Q: The target is regulatory protein RecX from Chromobacterium violaceum: MAAEGKSLKARAAELLSRREYTRQELVRRLAPFADSEDELNAALDELAASNWQSDDRFARQFASSKGTKFGSRRLAQEMRQRGVDSDTIREALSGQDDLASAREQWRKKFGRLPADAAEKARQYRFLAQRGFPADVIRQVLAGGADDDFYED

The starting design is a 94-residue minibinder: SKKEREVKELLAELKDLIEILLTLLKAYQEETDPDEKAELKRIISQFLIDIQQFANKIFKFIIRQGLEQYLPDLNKLIIEINKAAAKIARVFSQ

Predicted structure:
Amino acid sequence: MAAEGKSLKARAAELLSRREYTRQELVRRLAPFADSEDELNAALDELAASNWQSDDRFARQFASSKGTKFGSRRLAQEMRQRGVDSDTIREALSGQDDLASAREQWRKKFGRLPADAAEKARQYRFLAQRGFPADVIRQVLAGGADDDFYED
Amino acid sequence: SKKEREVKELLAELKDLIEILLTLLKAYQEETDPDEKAELKRIISQFLIDIQQFANKIFKFIIRQGLEQYLPDLNKLIIEINKAAAKIARVFSQ
């Protein structure tokens, strides 16, 4: 039995001492060591009540550490898959500068505007794979003009 | 006028996006790696949605600015978008 000598709280605290985890990530990691779902939820409720575990802190750290390389569409999807609610995701991504991040990734990979449709498609594919929104990609590939006819 | 120039530029950009979409579809058809092929399918599907939304935003801009003389030009591009959507559906079903 993997629970010998260590409680669920102790195992969770060890994980949390290394980085932030979402509640859902801890459920997945600790389920093999739990005797029941109720036992696991009780342990995680205690860690959340004491502020050891926070989906909000996870989301903020995730966005800040990953947001220079990946676009908000991908970051939102990855946080959703880890069980972070939509309001928390939206708040965490409110400081994300997709345009600046996309321009930096584009500069590193290509460094020149596309000359034809085939090259535009290659550059579009690259930025789309990183999860940048289409309006951001259009601005990058159009040469970085900030003029936008959209209303806020 | 400046607003007419903006509409013309937006229509040109929409046409360019349609060409990019079809080029990506061609890349999908030529791709042999299953993981890359699946990723292209997701990218193409989302890009079609984004193009349709952009066309709608152009329509709203034309109406707001009182430039309805450009609606026939936009309609031609919407027909091209619909043709591209049908081609995508056919290719993805193969």

Where do they meet?

A: The binder's first two helices lie against a helical RecX surface bearing R73, K120, R125 and R138, beside an acidic tail containing F149 and Y150. Here, R73 and every residue numbered above 100 belong to the target; the rest are the binder's. All structures and verdicts on binding come from computation, not measurement.

Q: Does Q46N+R64K give better affinity than the starting design?

A: No, predicted affinity is about equal, so the start remains the incumbent. On helix 2, Q46 rests against target R73, which the shorter asparagine hardly reaches. K64 gives up only a glancing contact with the target's tail.

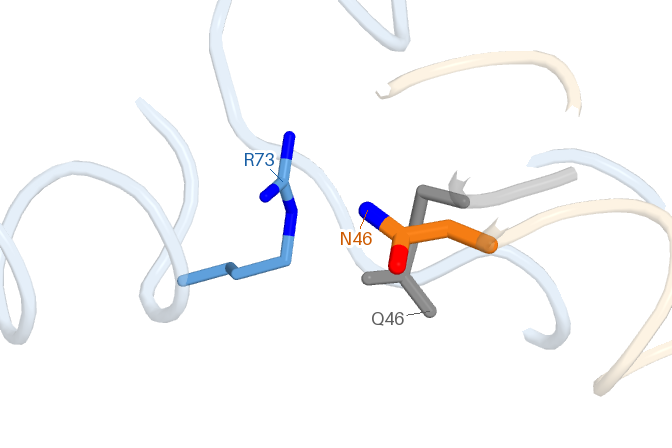
Q46N beside target R73, with the old side chain gray, the new one orange and target residues blue. In every panel, a dashed line is a polar contact in that particular model; the description keeps to bonds found in a majority of the models.

Q: Does D16Y strengthen the binder's hold?

A: No, predicted binding gets far weaker. D16, on helix 1, forms a salt bridge with target K120. Tyrosine removes the charge and adds bulk, either of which could hurt, but the variant cannot be placed reliably enough to tell.

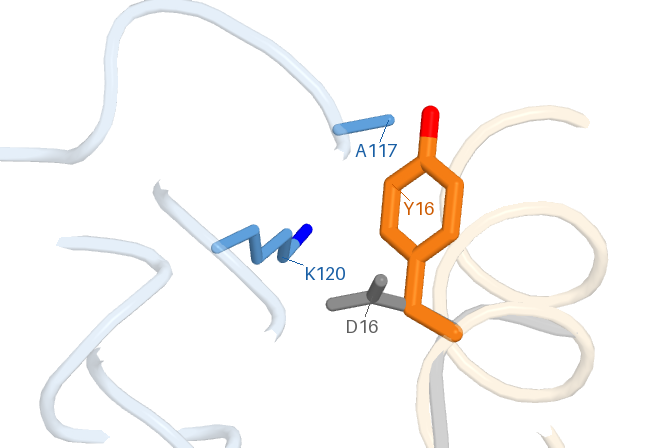
D16Y near target A117 and K120, with the old binder overlaid on the new pose.

Q: Is binding lost with L10M+A27M?

A: No, a gain is predicted, and this becomes the incumbent. Both substitutions are on helix 1. M10 lies against target F149 as leucine does, while M27 reaches A121 and R122, where alanine has no lasting contact. That longer, flexible side chain may supply the benefit, though neither substitution is tested alone.

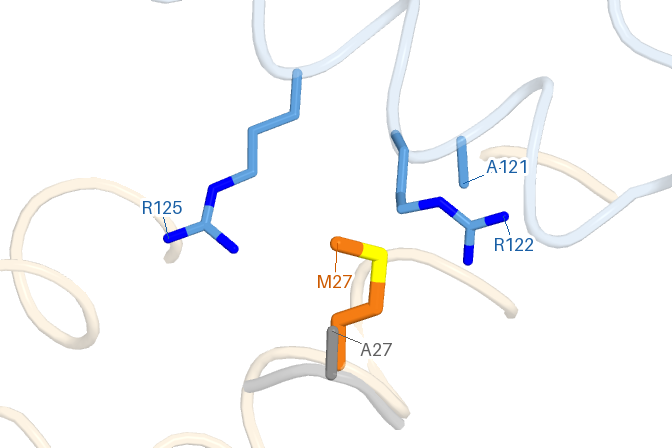
A27M with target A121, R122 and R125.

Q: Does D16E+Q46W improve on the incumbent's affinity?

A: No, computed affinity is poorer. E16 keeps the bridge to target K120, and W46 spreads beyond R73 onto A128, G131, F132 and P133. But the binder shifts, with L17 leaving target R138 and L24 leaving A121 and Y124. The large ring may win its contacts at helix 1's expense, although E16 could also contribute.

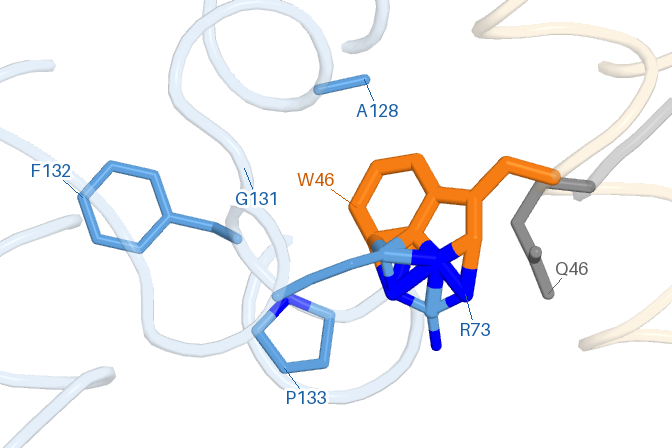
Q46W among target R73, A128, G131, F132 and P133.

Q: Does E6T+K57E tighten the hold on RecX?

A: No, modelled binding is much weaker. Position 6 on helix 1 has no stable contact before or after, and position 57 on helix 2 loses only a brush with target Y150. Yet the binder moves, breaking the bridge from E13 to target R138. Reversing a positive charge near the acidic tail may cause repulsion, but the local contacts do not establish that.

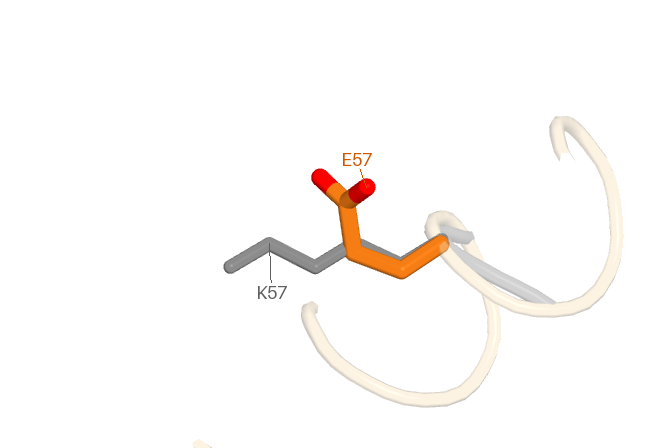
K57E with the old binder overlaid on the new pose and no target residue near enough to draw.

Q: Does F61R cost any binding?

A: No, predicted binding is preserved, and the incumbent stays. F61, on helix 2, has no consistent partner in the incumbent. Arginine reaches target Y150 and E151, hydrogen bonding to the latter's backbone. Losses elsewhere, including a bridge from binder E31 to target R125, may offset this.

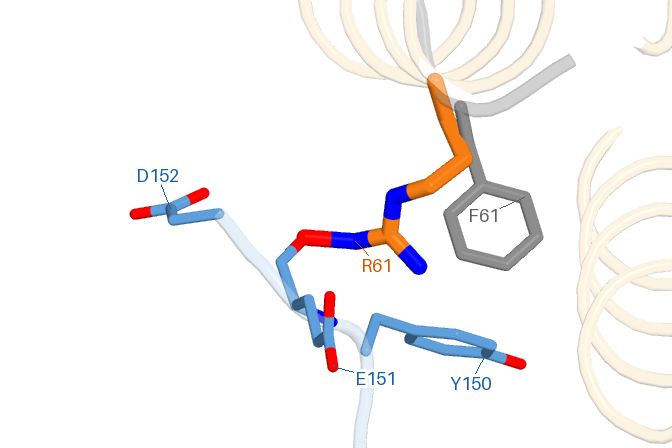
F61R with target Y150, E151 and D152.

Q: Does F47G give better affinity?

A: Yes, predicted affinity is better, and G47 is carried forward. F47, on helix 2, presses against target Y124, which glycine scarcely meets. The contacts do not explain the gain, and glycine usually destabilizes a helix. Relief of crowding by the ring is one possibility.

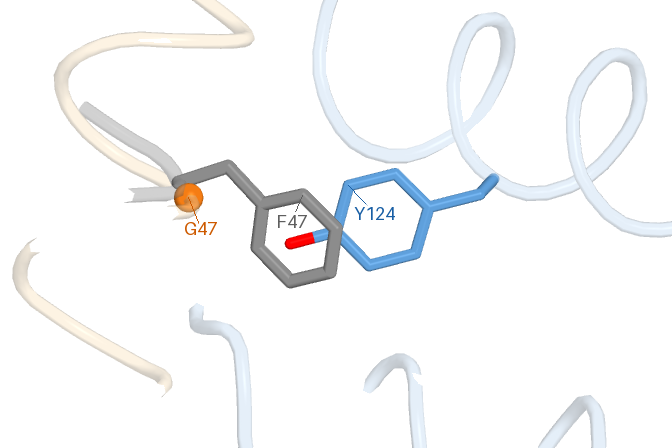
F47G beside target Y124.

Q: Does E9K+E13D+E39Q+F61R strengthen binding?

A: Yes, slightly in the prediction, and all four join the incumbent. On helix 1, position 9 goes from having no partner to touching target D148, while D13 retains the R138 bridge and adds a hydrogen bond to Y150. On helix 2, Q39 keeps a hydrogen bond to target Q129 and adds one to R125, and R61 again bonds to the E151 backbone. A less negative binder may suit the acidic tail, but no single substitution can be credited.

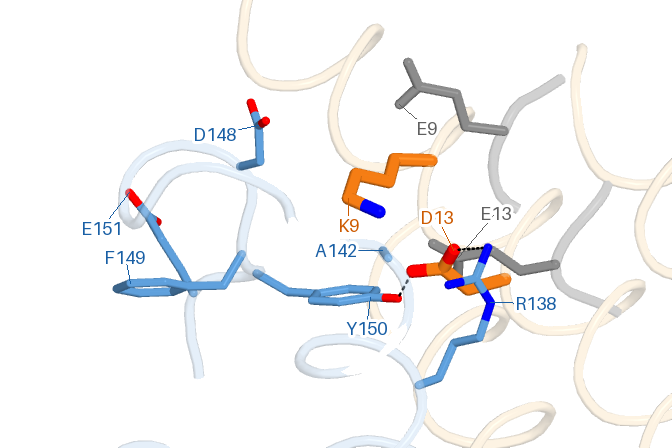
E13D and E9K with target R138, D148, F149 and Y150.

Q: Is binding lost with L17D?

A: No, it is predicted to improve, making this the incumbent. L17, on helix 1, lies against target A134 and R138. Aspartate instead forms a salt bridge with R138, taking over from binder D13, and binder F54 now rests on that arginine too. Position 17 seems well placed to offer R138 an opposite charge.

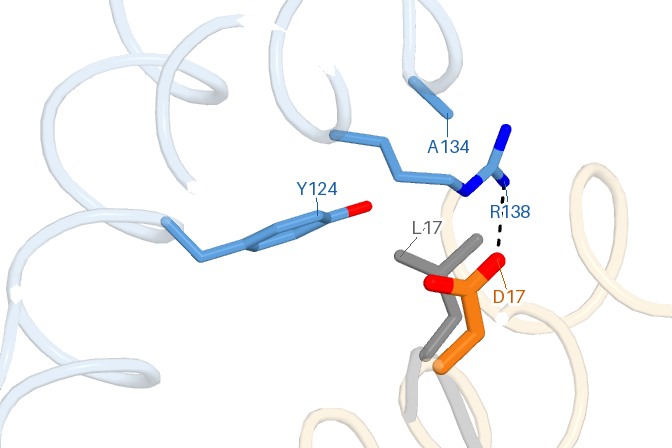
L17D with target Y124, A134 and R138.

Q: Does E6I+M27F raise affinity?

A: No, computed affinity is about equal, and neither is kept. I6 touches target Y150 as glutamate does. F27 covers target A118, A121 and R122, a patch that M27 now only grazes, but binder Q39 loses its hydrogen bond to Q129. The added packing brings no evident net benefit.

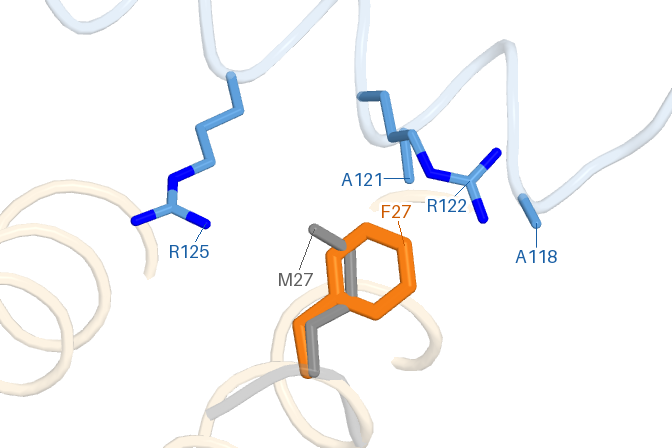
M27F with target A118, A121, R122 and R125.

Q: Does K2H+R5H+T23M+M27E make the hold stronger?

A: No, predicted binding weakens. All four sit on helix 1. H2 newly meets target F149, H5 skims D147, M23 extends threonine's A121 contact to A118, and E27 replaces loose contacts with a bridge to R125. Meanwhile binder Q39 loses both hydrogen bonds, and I43 leaves target R125. E27 may draw that arginine away from helix 2, but this round cannot isolate the cause.

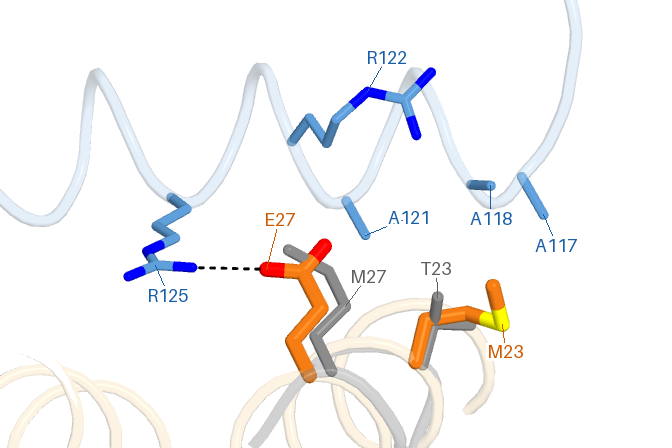
T23M and M27E with target A118, A121, R122 and R125.

Q: Does binding decline with Q39N?

A: No, it holds in the prediction, and the incumbent stands. The shorter amide gives up glutamine's hydrogen bonds to target R125 and Q129. Either they matter little, or a new bridge from binder K9 to target D147 helps compensate.

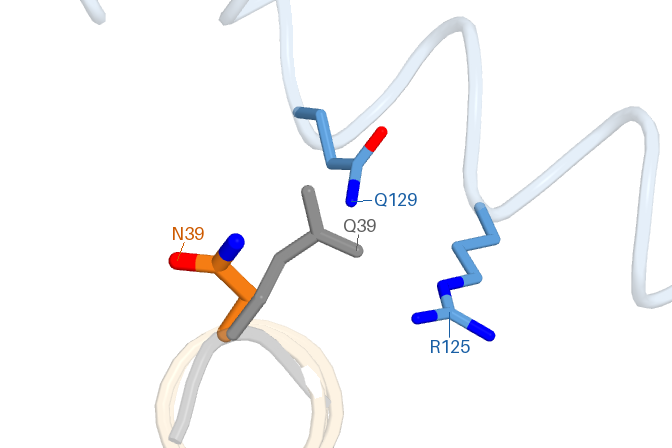
Q39N beside target R125 and Q129.

Q: Does E6V+M10F+D13Q+R61H give better affinity than the incumbent?

A: No, modelled affinity is much the same, so none is retained. Positions 6 and 10 move from target Y150 to F149, Q13 still touches R138 but loses Y150, and H61 lacks arginine's bond to the E151 backbone. The tail appears able to trade polar contacts for nonpolar ones.

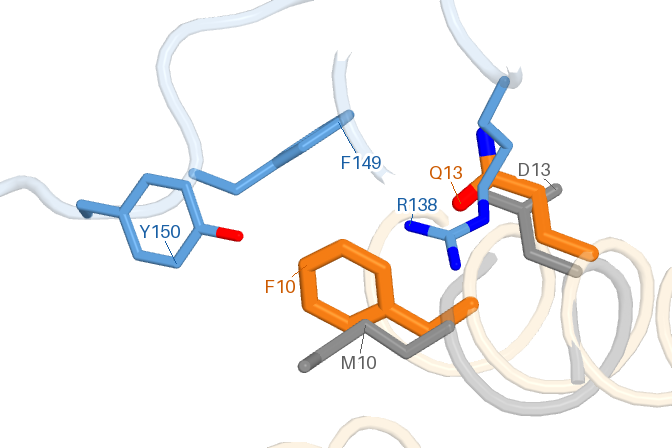
D13Q and M10F with target R138, F149 and Y150.

Q: Does E6I alone strengthen the hold?

A: No, predicted binding stays roughly where it is, and E6 remains. Isoleucine contacts target E151 in place of Y150, while binder R61, R64 and Q65 gain polar contacts with D152. Such links to a probably mobile chain end may be worth little.

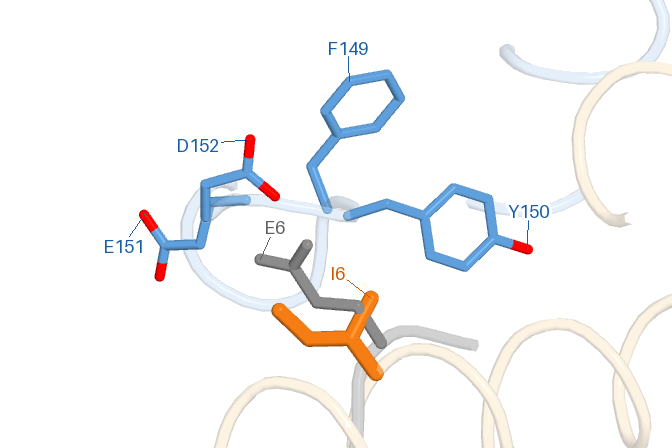
E6I with target F149, Y150, E151 and D152.

Q: Is binding lost with E6M+K9A+D13A+D17M?

A: Yes, computed binding declines. Positions 6, 9 and 13 trade target Y150 for F149, with A13 also leaving R138. M17 touches R138 but cannot form aspartate's salt bridge. Removing both acids near this arginine is a likely cause, consistent with the L17D round, though four things change together.

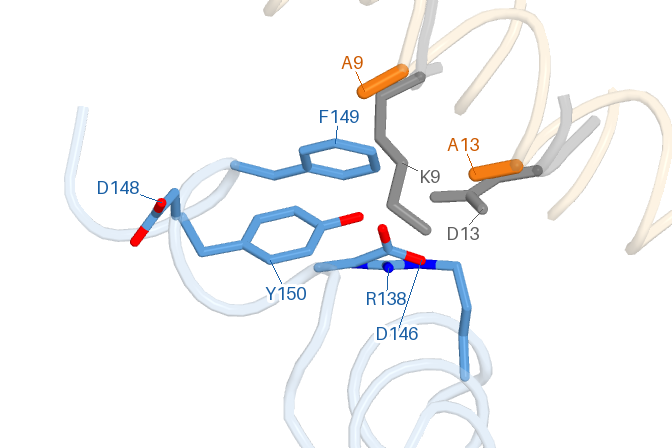
D13A and K9A with target R138, D148, F149 and Y150.

Q: Does S45T improve affinity?

A: No, predicted affinity is about equal, and serine stays. Neither side chain makes a persistent target contact from this helix 2 position, so the extra methyl group probably has little to act on.

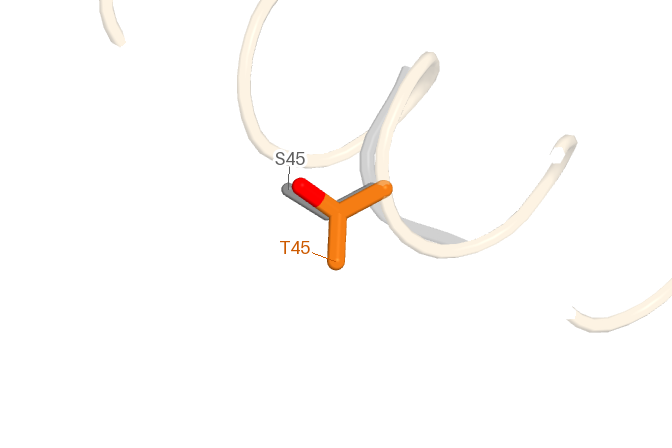
S45T, with no target residue close enough to show.

Q: Which design comes out best overall?

A: The one carrying E9K+L10M+E13D+L17D+A27M+E39Q+F47G+F61R, which is predicted to bind far better than the start, with a confidently modelled interface: SKKEREVKKMLADLKDDIEILLTLLKMYQEETDPDEKAQLKRIISQGLIDIQQFANKIFKRIIRQGLEQYLPDLNKLIIEINKAAAKIARVFSQ

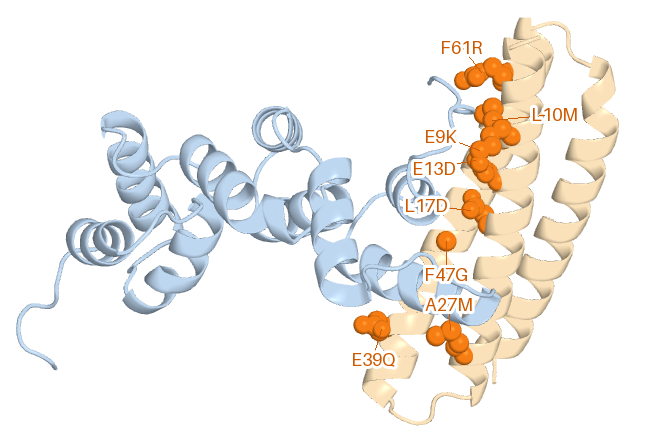
The final complex, with the target pale blue, the binder pale orange and side chains that differ from the start as orange spheres.

Q: What does this target want from a binder?

A: The predictions favor acids facing its basic residues: binder D16 at target K120, D17 at R138, E36 at R125 and D50 at R73. Only the first two are probed by substitution. Between them, binder I20, L24, L40 and I43 provide nonpolar packing along the target helix from K120 to Q129, while F54 lies against R138 and Y150. Glycine is preferred to phenylalanine at binder position 47, and methionines at 10 and 27 are favored as a pair.

Toward the acidic tail, binder K57 pairs with target D152 and R61 bonds to E151, though positions 6 and 61 tolerate several side chains. The predictions argue against tyrosine at 16 and, less certainly because the substitutions come in groups, against tryptophan at 46, glutamate at 27 or 57, and removing both acids near target R138. They favor matched charges and an undisturbed fit over simply adding contacts.